# Designing a minibinder against a DapH/DapD/GlmU-related protein

The target was a DapH/DapD/GlmU-related protein from Lactobacillaceae, possibly a single domain of it.

Target sequence: MIKFGDRVIVAPDCKFYCGEHSLNASQRFGTHANGDHYLVTYTKPITIGNDVWIGGNVTVIGGVHIGNNVVIGAGAVVTSDVPDNTVVSGVPARKIKELKPLK

Starting minibinder: MEFEATLTYDKETGNLSSHARPLRDDPNLRPEFEWIAFKGTWYVAVRVTDDKGRSRTETFRLEPDPEETDPRFTRLRPRERVPPPQ

Folding the sequences together gives this model.
């Protein structure tokens, strides 16, 4: 599940990945009662607040909350929550600037 | 100008992706695409700049693609030209 607030601008080629597999290789596959194998997939929500600008070719990983009044630099990979009033960039994304709060 | 612009939602994983491109190459025109979320609705803004630096922007409301038959996916594509959301 992915939720967006208001006034969110997304540039091209962005990916928001809620689905993931276990970091433990032994836990990645299951078996149905009939013997067929399947991939074990977990989903973690992504939430994005209001007044957010997401640059091109950004990747956001599941379980991340992006706050309000946020800018995500093009090409960034967001693996952690982004606080309100923050610019992040890079791989992995890190804070590079604080923004003046709205209102 | 003719273009393709989609938001694709994968219901199985919860993944979302944005994709856009012009359908014809015109070296005199430079398109730029941005998706806008506002009050539960998605829009795409397309700005086209010509070789003299003049630009024009059109905004479209996105709607589910009726030609999408795979129940796993929801694809949103531009439909109606609208004023920018406010």
């Amino acid at each position: 599940m992915i939720k967006f607030g208001d006034r969110v601008i997304v540039a091209p080629d962005c990916k928001f990945y809620c689905g993931e597999h276990s970091l433990n290789a032994s836990q990645r596959f299951g078996t149905h009662a009939n013997g067929d194998h399947y991939l074990v997939t977990y989903t973690k929500p992504i939430t994005i607040g209001n007044d957010v600008w997401i640059g091109g070719n950004v990747t956001v990983i599941g379980g991340v909350h992006i706050g309000n009044n946020v800018v995500i630099g093009a090409g960034a990979v967001v693996t952690s929550d982004v606080p309100d009033n923050t610019v992040v960039s890079g791989v992995p994304a890190r804070k590079i600037k604080e923004l003046k709060p709205l209102k | 100008m003719e273009f393709e612009a989609t938001l694709t939602y994968d219901k199985e994983t919860g993944n979302l992706s944005s994709h856009a491109r012009p359908l014809r190459d015109d070296p005199n025109l430079r398109p730029e695409f941005e998706w806008i979320a506002f009050k539960g609705t998605w829009y795409v803004a397309v700005r086209v700049t010509d070789d003299k630096g003049r630009s024009r922007t059109e905004t479209f409301r996105l709607e589910p693609d009726p030609e999408e038959t795979d129940p796993r996916f929801t694809r949103l594509r531009p439909r109606e030209r609208v004023p920018p959301p406010q």

All structures and effects on binding were predicted by computer, and none was measured.

## The binder's second and third strands

Round 1 made the replacements N15Q/F38T, and the predicted verdict was that binding worsened. In the binder's second strand, N15 had rested against target Y17 and hydrogen-bonded to the backbone of target C18 and G19. The longer glutamine kept only the Y17 contact. In the third strand, threonine gave up the ring's packing against target R7 but bonded to that residue's backbone.

Binder S18 also lost its hydrogen bonds to target A11 and D13. These losses may have outweighed small gains elsewhere, although neither replacement could be blamed alone. The starting sequence remained the working design.

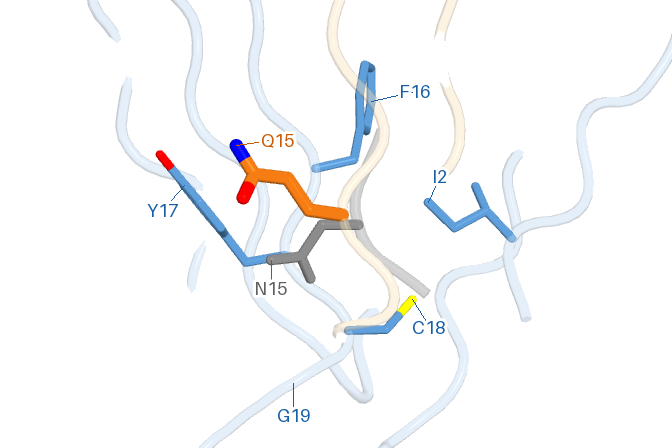
Binder replacement N15Q near target F16, Y17, C18 and G19, with the old side chain in gray, the new one in orange and target residues in blue. Each close-up shows one of several predicted models, with close polar atoms joined by dashes; the text goes by what most predictions agree on, which may be fewer bonds.

Round 2 tried E34Q/F38Q, which on this prediction would leave binding about the same. Glutamine lay against target I9 just as E34 had, suggesting that the charge mattered little there. At binder position 38, a hydrogen bond to the backbone of target R7 took the place of packing against target D6 and R7. The pair was not kept.

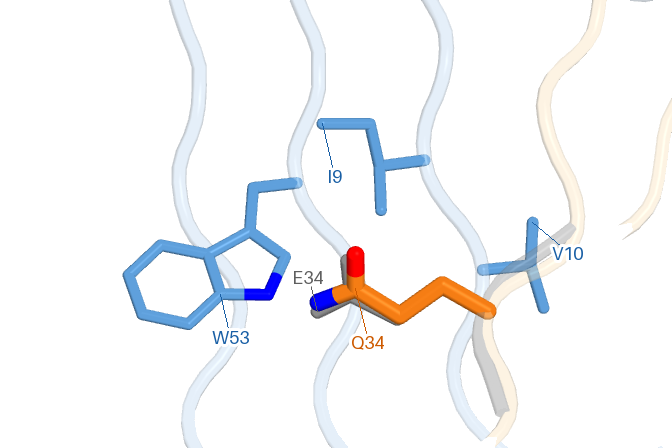
Binder replacement E34Q near target I9, V10 and W53.

In round 3, the predicted grip of the L16Y/F38A variant loosened sharply. Binder L16 had sat against a hydrophobic patch formed by target I2, F4 and F16. Tyrosine lost the F4 contact, while alanine at position 38 only grazed the target. Binder S18 again lost bonds to target A11 and D13. A bulky ring may have displaced the second strand, but the shortened side chain at 38 could also have contributed. Both replacements were discarded.

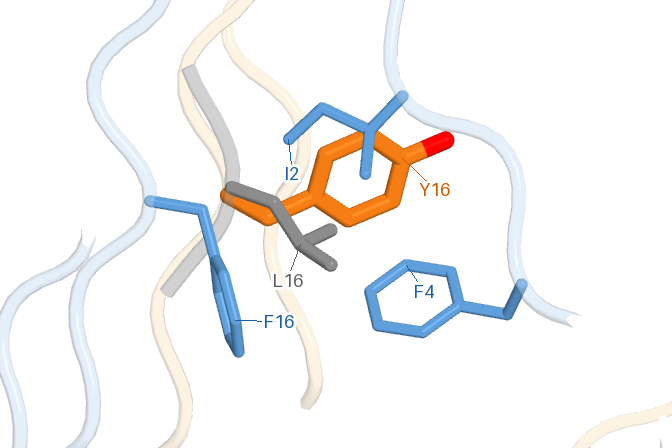
Binder replacement L16Y beside target I2, F4 and F16.

## A binder loop and the target's hydrophobic patch

Round 4 introduced E12Q, a change that did not appreciably alter the binder's predicted affinity. Both side chains merely brushed target T43, so this loop position probably had little to gain or lose from its charge. E12 was retained.

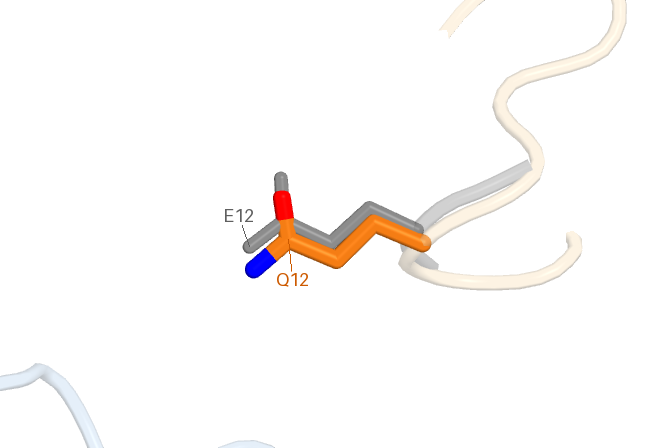
Binder replacement E12Q, with no target residue close enough to be drawn.

Round 5 combined L16R/I36E, and the computed verdict was that binding worsened greatly. Arginine still reached target F4 and F16 but lost target I2. Binder position 36 remained peripheral. Farther away, binder S18 lost bonds to target A11 and D13, and binder W35 no longer leaned on target V10. A long, charged side chain may have fitted the patch poorly, though its effect could not be separated from that of I36E. The working design was unchanged.

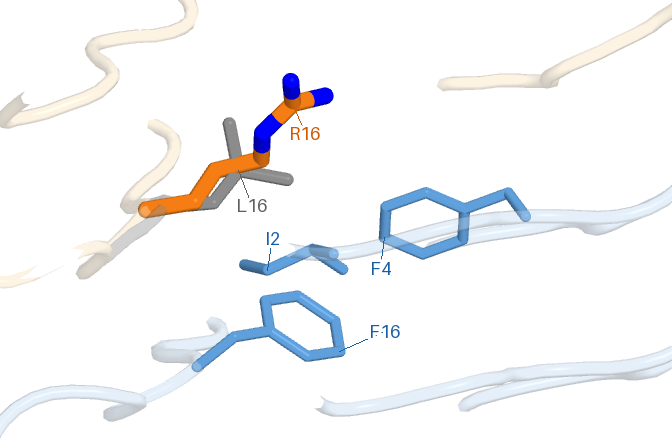
Binder replacement L16R beside target I2, F4 and F16.

Round 6 tested A37G, which was predicted to make binding much weaker. Binder A37 had formed backbone hydrogen bonds with target R7 and V8, and without it the complex could not be modelled reliably. Glycine can make the same bonds, but its flexibility tends to destabilize a β-strand. A less ordered third strand was therefore a plausible cause, and alanine stayed.

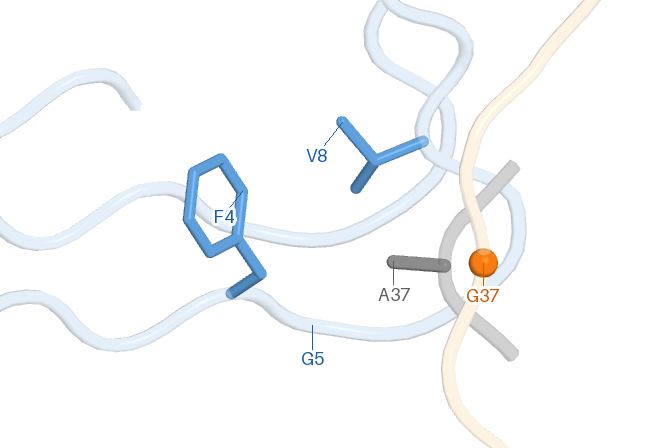
Binder replacement A37G, laid onto the earlier design's pose, near target F4, G5 and V8.

## Contacts from target V10 to G19

In round 7, the modelled grip of the Y9E/N15S variant tightened. Binder Y9 had only skimmed target M1, and glutamate made no consistent contact. Serine at position 15 kept a hydrogen bond to the backbone of target C18 while giving up target Y17 and G19. Binder T13 exchanged its backbone bond with target G19 for a packing contact.

These contacts did not explain the gain. Together with round 1, the result hinted that a short side chain suited position 15, but both rounds involved a second replacement. This variant became the working design.

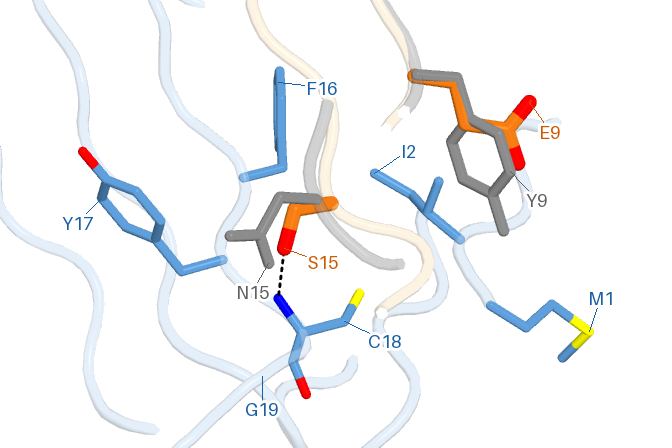
Binder replacements N15S and Y9E near target M1, I2, Y17, C18 and G19.

Round 8 made the replacement S18T, which increased the binder's predicted affinity. Threonine preserved serine's hydrogen bonds to the backbone of target A11, D13 and C14, while binder L16 slipped away from target F4. With no new contact to account for the gain, one possible explanation was that the β-branched threonine steadied the strand while still supplying a hydroxyl group. T18 was carried forward.

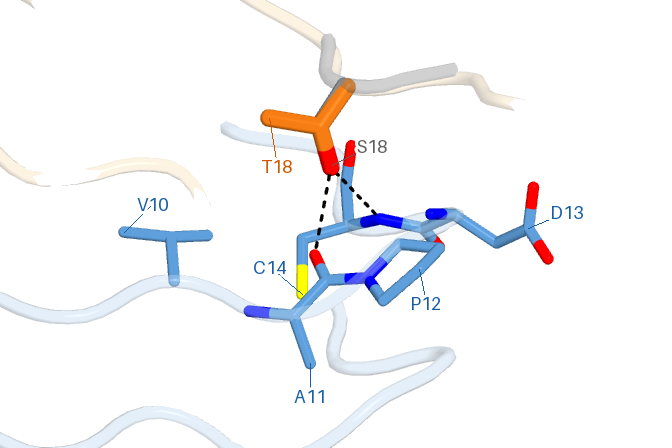
Binder replacement S18T beside target V10, A11, P12, D13 and C14.

Round 9 tried F33Y/W35F, and the predicted verdict was improved binding. Binder F33 had hardly reached target A11 and P12, whereas tyrosine settled against P12. The smaller ring at position 35 released target A11 but kept target V10 and P12, along with the backbone bond to V10. Binder A20 now met target P12 as well, and binder L16 regained target F4.

Aromatic rings stack well against proline, so a closer fit around target P12 was a reasonable explanation. The credit belonged to the pair, and both entered the working design.

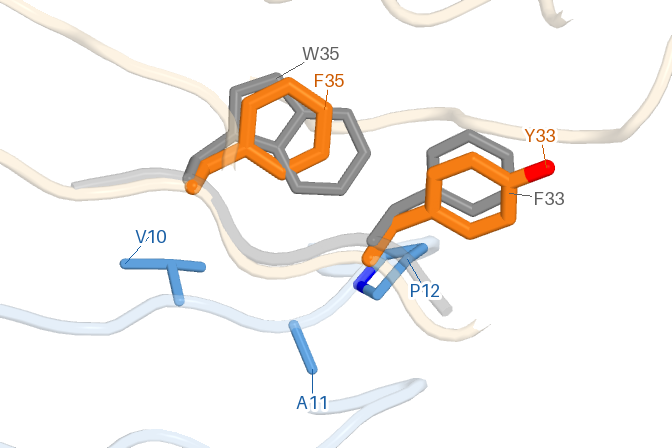
Binder replacements W35F and F33Y beside target V10, A11 and P12.

Round 10 tested T18S/I36V, which on this prediction would make binding little different. Serine bonded to the same target residues as threonine, and valine at position 36 stayed at the margin, near target V8 and I9. Undoing the round 8 replacement might have been expected to cost something. Either threonine's advantage depended on its surroundings or I36V offset the loss. The working design kept T18 and I36.

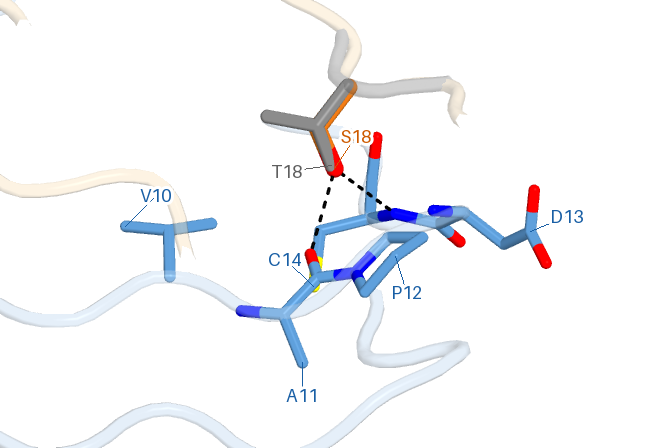
Binder replacement T18S beside target V10, A11, P12, D13 and C14.

In round 11, the predicted grip of the S17E variant neither tightened nor loosened. Like the serine before it, glutamate lay against target K15. The opposite charges might have paired, but no salt bridge appeared in the model. The replacement was not adopted.

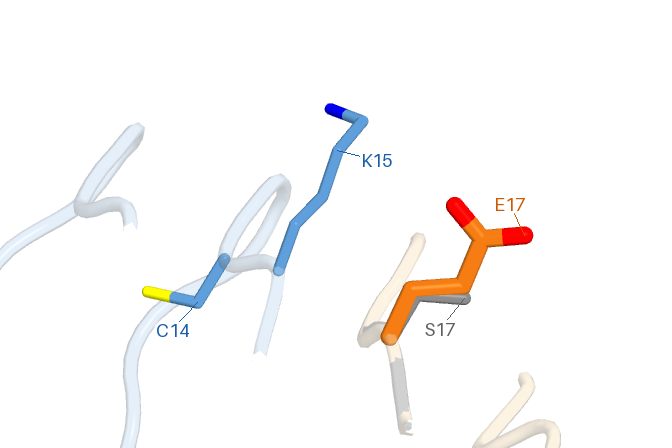
Binder replacement S17E near target C14 and K15.

## Side chains along the paired strands

Round 12 introduced L16A/A37T, which left the binder's computed affinity essentially unaltered. Alanine at 16 lost target I2 and F4 but retained its contact and backbone bond with target F16. Threonine at 37 kept the strand pairing, added a hydrogen bond to the backbone of target G5 and nestled against target V8. Elsewhere, binder T18 gained target V10 and binder F38 lost target D6. Gains and losses may have cancelled, or leucine may have contributed less than its contacts implied. Neither replacement was kept.

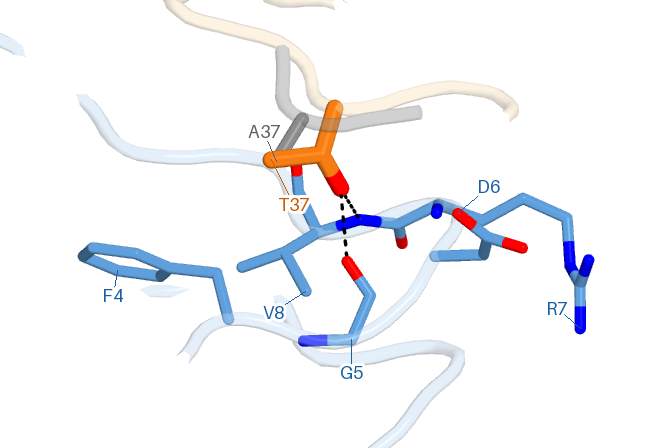
Binder replacement A37T beside target F4, G5, D6, R7 and V8.

Round 13 tested F38Q alone, and predicted binding held steady. As in round 2, packing against target D6 and R7 gave way to a hydrogen bond with the R7 backbone. This polar stretch of the target evidently did not require an aromatic partner. F38 remained in the working design.

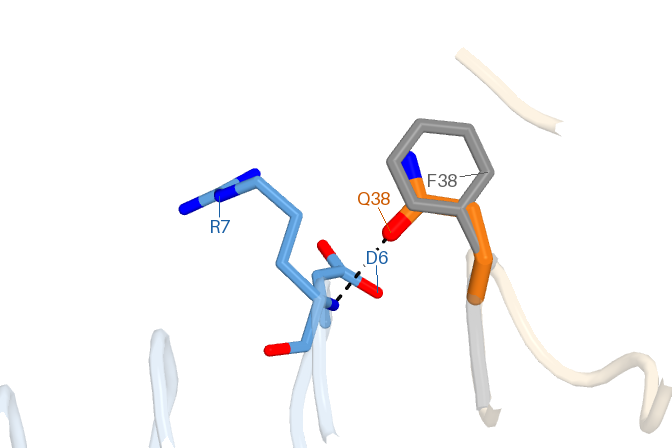
Binder replacement F38Q beside target D6 and R7.

Round 14 tried S17N, which was predicted to make binding no different. Asparagine maintained the contact with target K15, although binder L16 lost target F4. Serine, glutamate and asparagine had now performed alike, suggesting a position tolerant of polar side chains. Serine stayed.

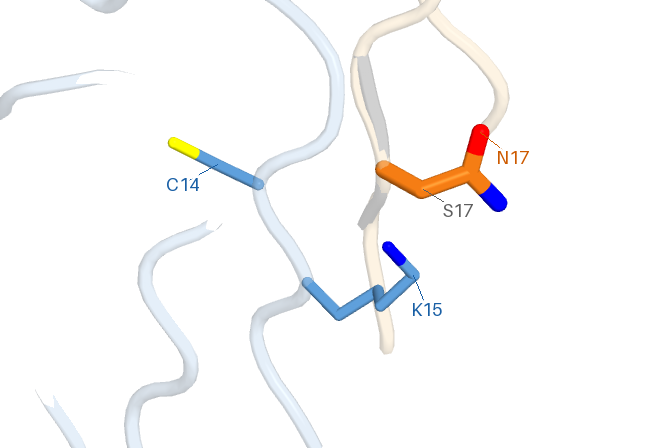
Binder replacement S17N near target C14 and K15.

In round 15, the modelled grip of the L16E/F38H variant stayed about the same. Glutamate kept target I2 and the backbone bond with target F16, but no longer lay against the rings of target F4 and F16. Histidine touched target D6 and bonded to the backbone of target R7. Binder T18 and A37 gained contacts with target P12 and F4, respectively.

Since a charged residue was tolerated here, polarity alone could not explain rounds 3 and 5. The greater size of tyrosine and arginine fitted the evidence better, though partner replacements and backgrounds differed. The pair was set aside.

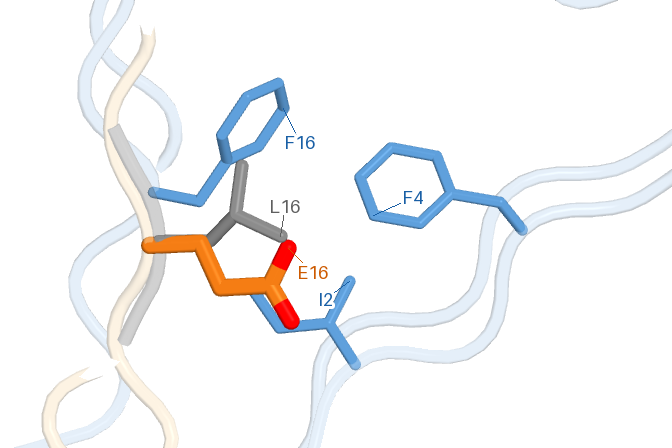
Binder replacement L16E beside target I2, F4 and F16.

## Around target P12 and I9

Round 16 made the replacement A20L, which greatly decreased the binder's predicted affinity. Leucine touched target P12 as alanine had, but binder Y33 lost its hold on that proline, and a new contact between binder A37 and target F4 did not compensate. The larger side chain had probably crowded out the tyrosine. A20 was retained.

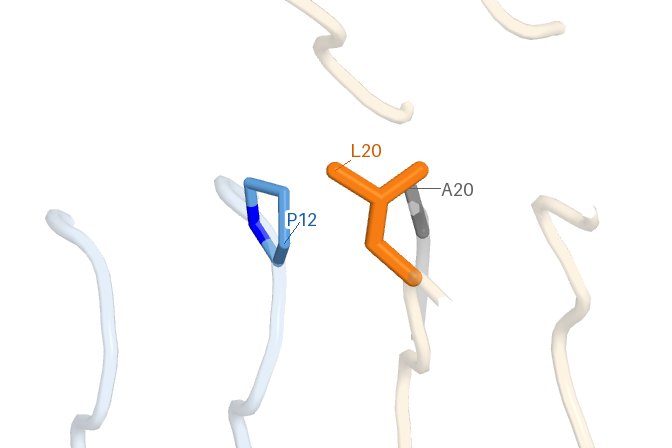
Binder replacement A20L beside target P12.

Round 17 combined E34N/I36V, and the computed verdict was that binding held steady. Asparagine preserved the contact with target I9, and valine, like isoleucine, only brushed target V8. The unchanged contacts were consistent with the outcome, and neither replacement was adopted.

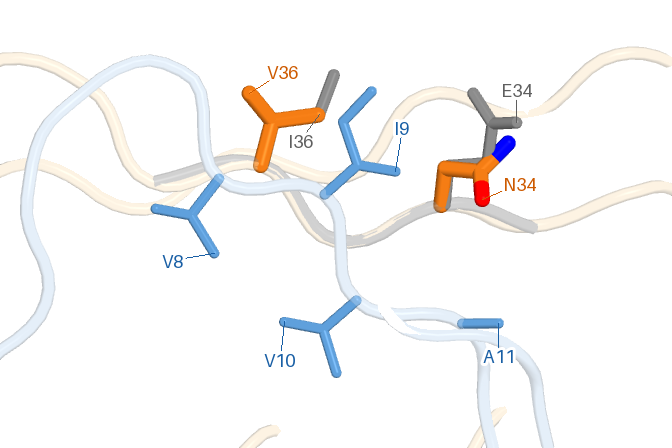
Binder replacements E34N and I36V near target V8, I9, V10 and A11.

## The interface as a whole

The best design was the one reached in round 9, carrying Y9E/N15S/S18T/F33Y/W35F. Its interface was modelled with confidence, and it was predicted to bind far better than the starting design.

Final minibinder: MEFEATLTEDKETGSLSTHARPLRDDPNLRPEYEFIAFKGTWYVAVRVTDDKGRSRTETFRLEPDPEETDPRFTRLRPRERVPPPQ

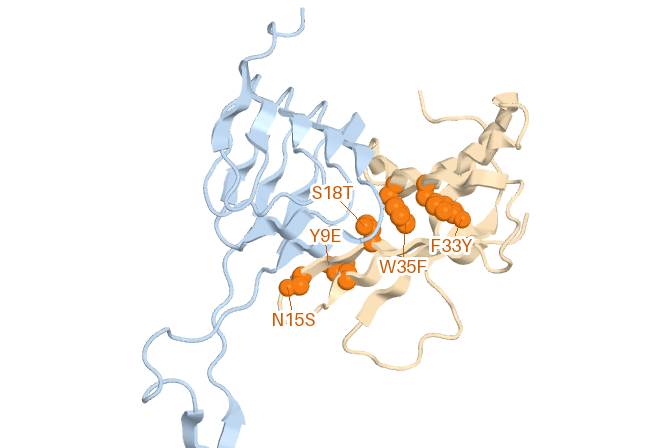
The whole final complex, with the target in pale blue, the binder in pale orange and side chains that differ from the start shown as orange spheres.

The predictions favored a binder that paired its strands with the target's exposed backbone. Binder positions 16 and 18 bonded to target F16, D13 and C14, while positions 35 and 37 bonded to target V10, R7 and V8. Position 18 suited a small hydroxyl side chain, with threonine ahead in the only isolated comparison. Position 37 accepted alanine, or threonine alongside L16A. Serine at 15, introduced together with Y9E, suited the backbone of target C18.

For packing, the predictions favored Y33 and F35 together around target P12, with a small alanine beside them at binder position 20. Binder L16 and W42, the latter never varied, covered the hydrophobic surface around target F4. Binder positions 12, 17, 34 and 38 tolerated polar alternatives without predicted benefit. The clearest things to avoid were glycine at 37 and added bulk at 20, followed less certainly by large side chains at 16 and glutamine at 15.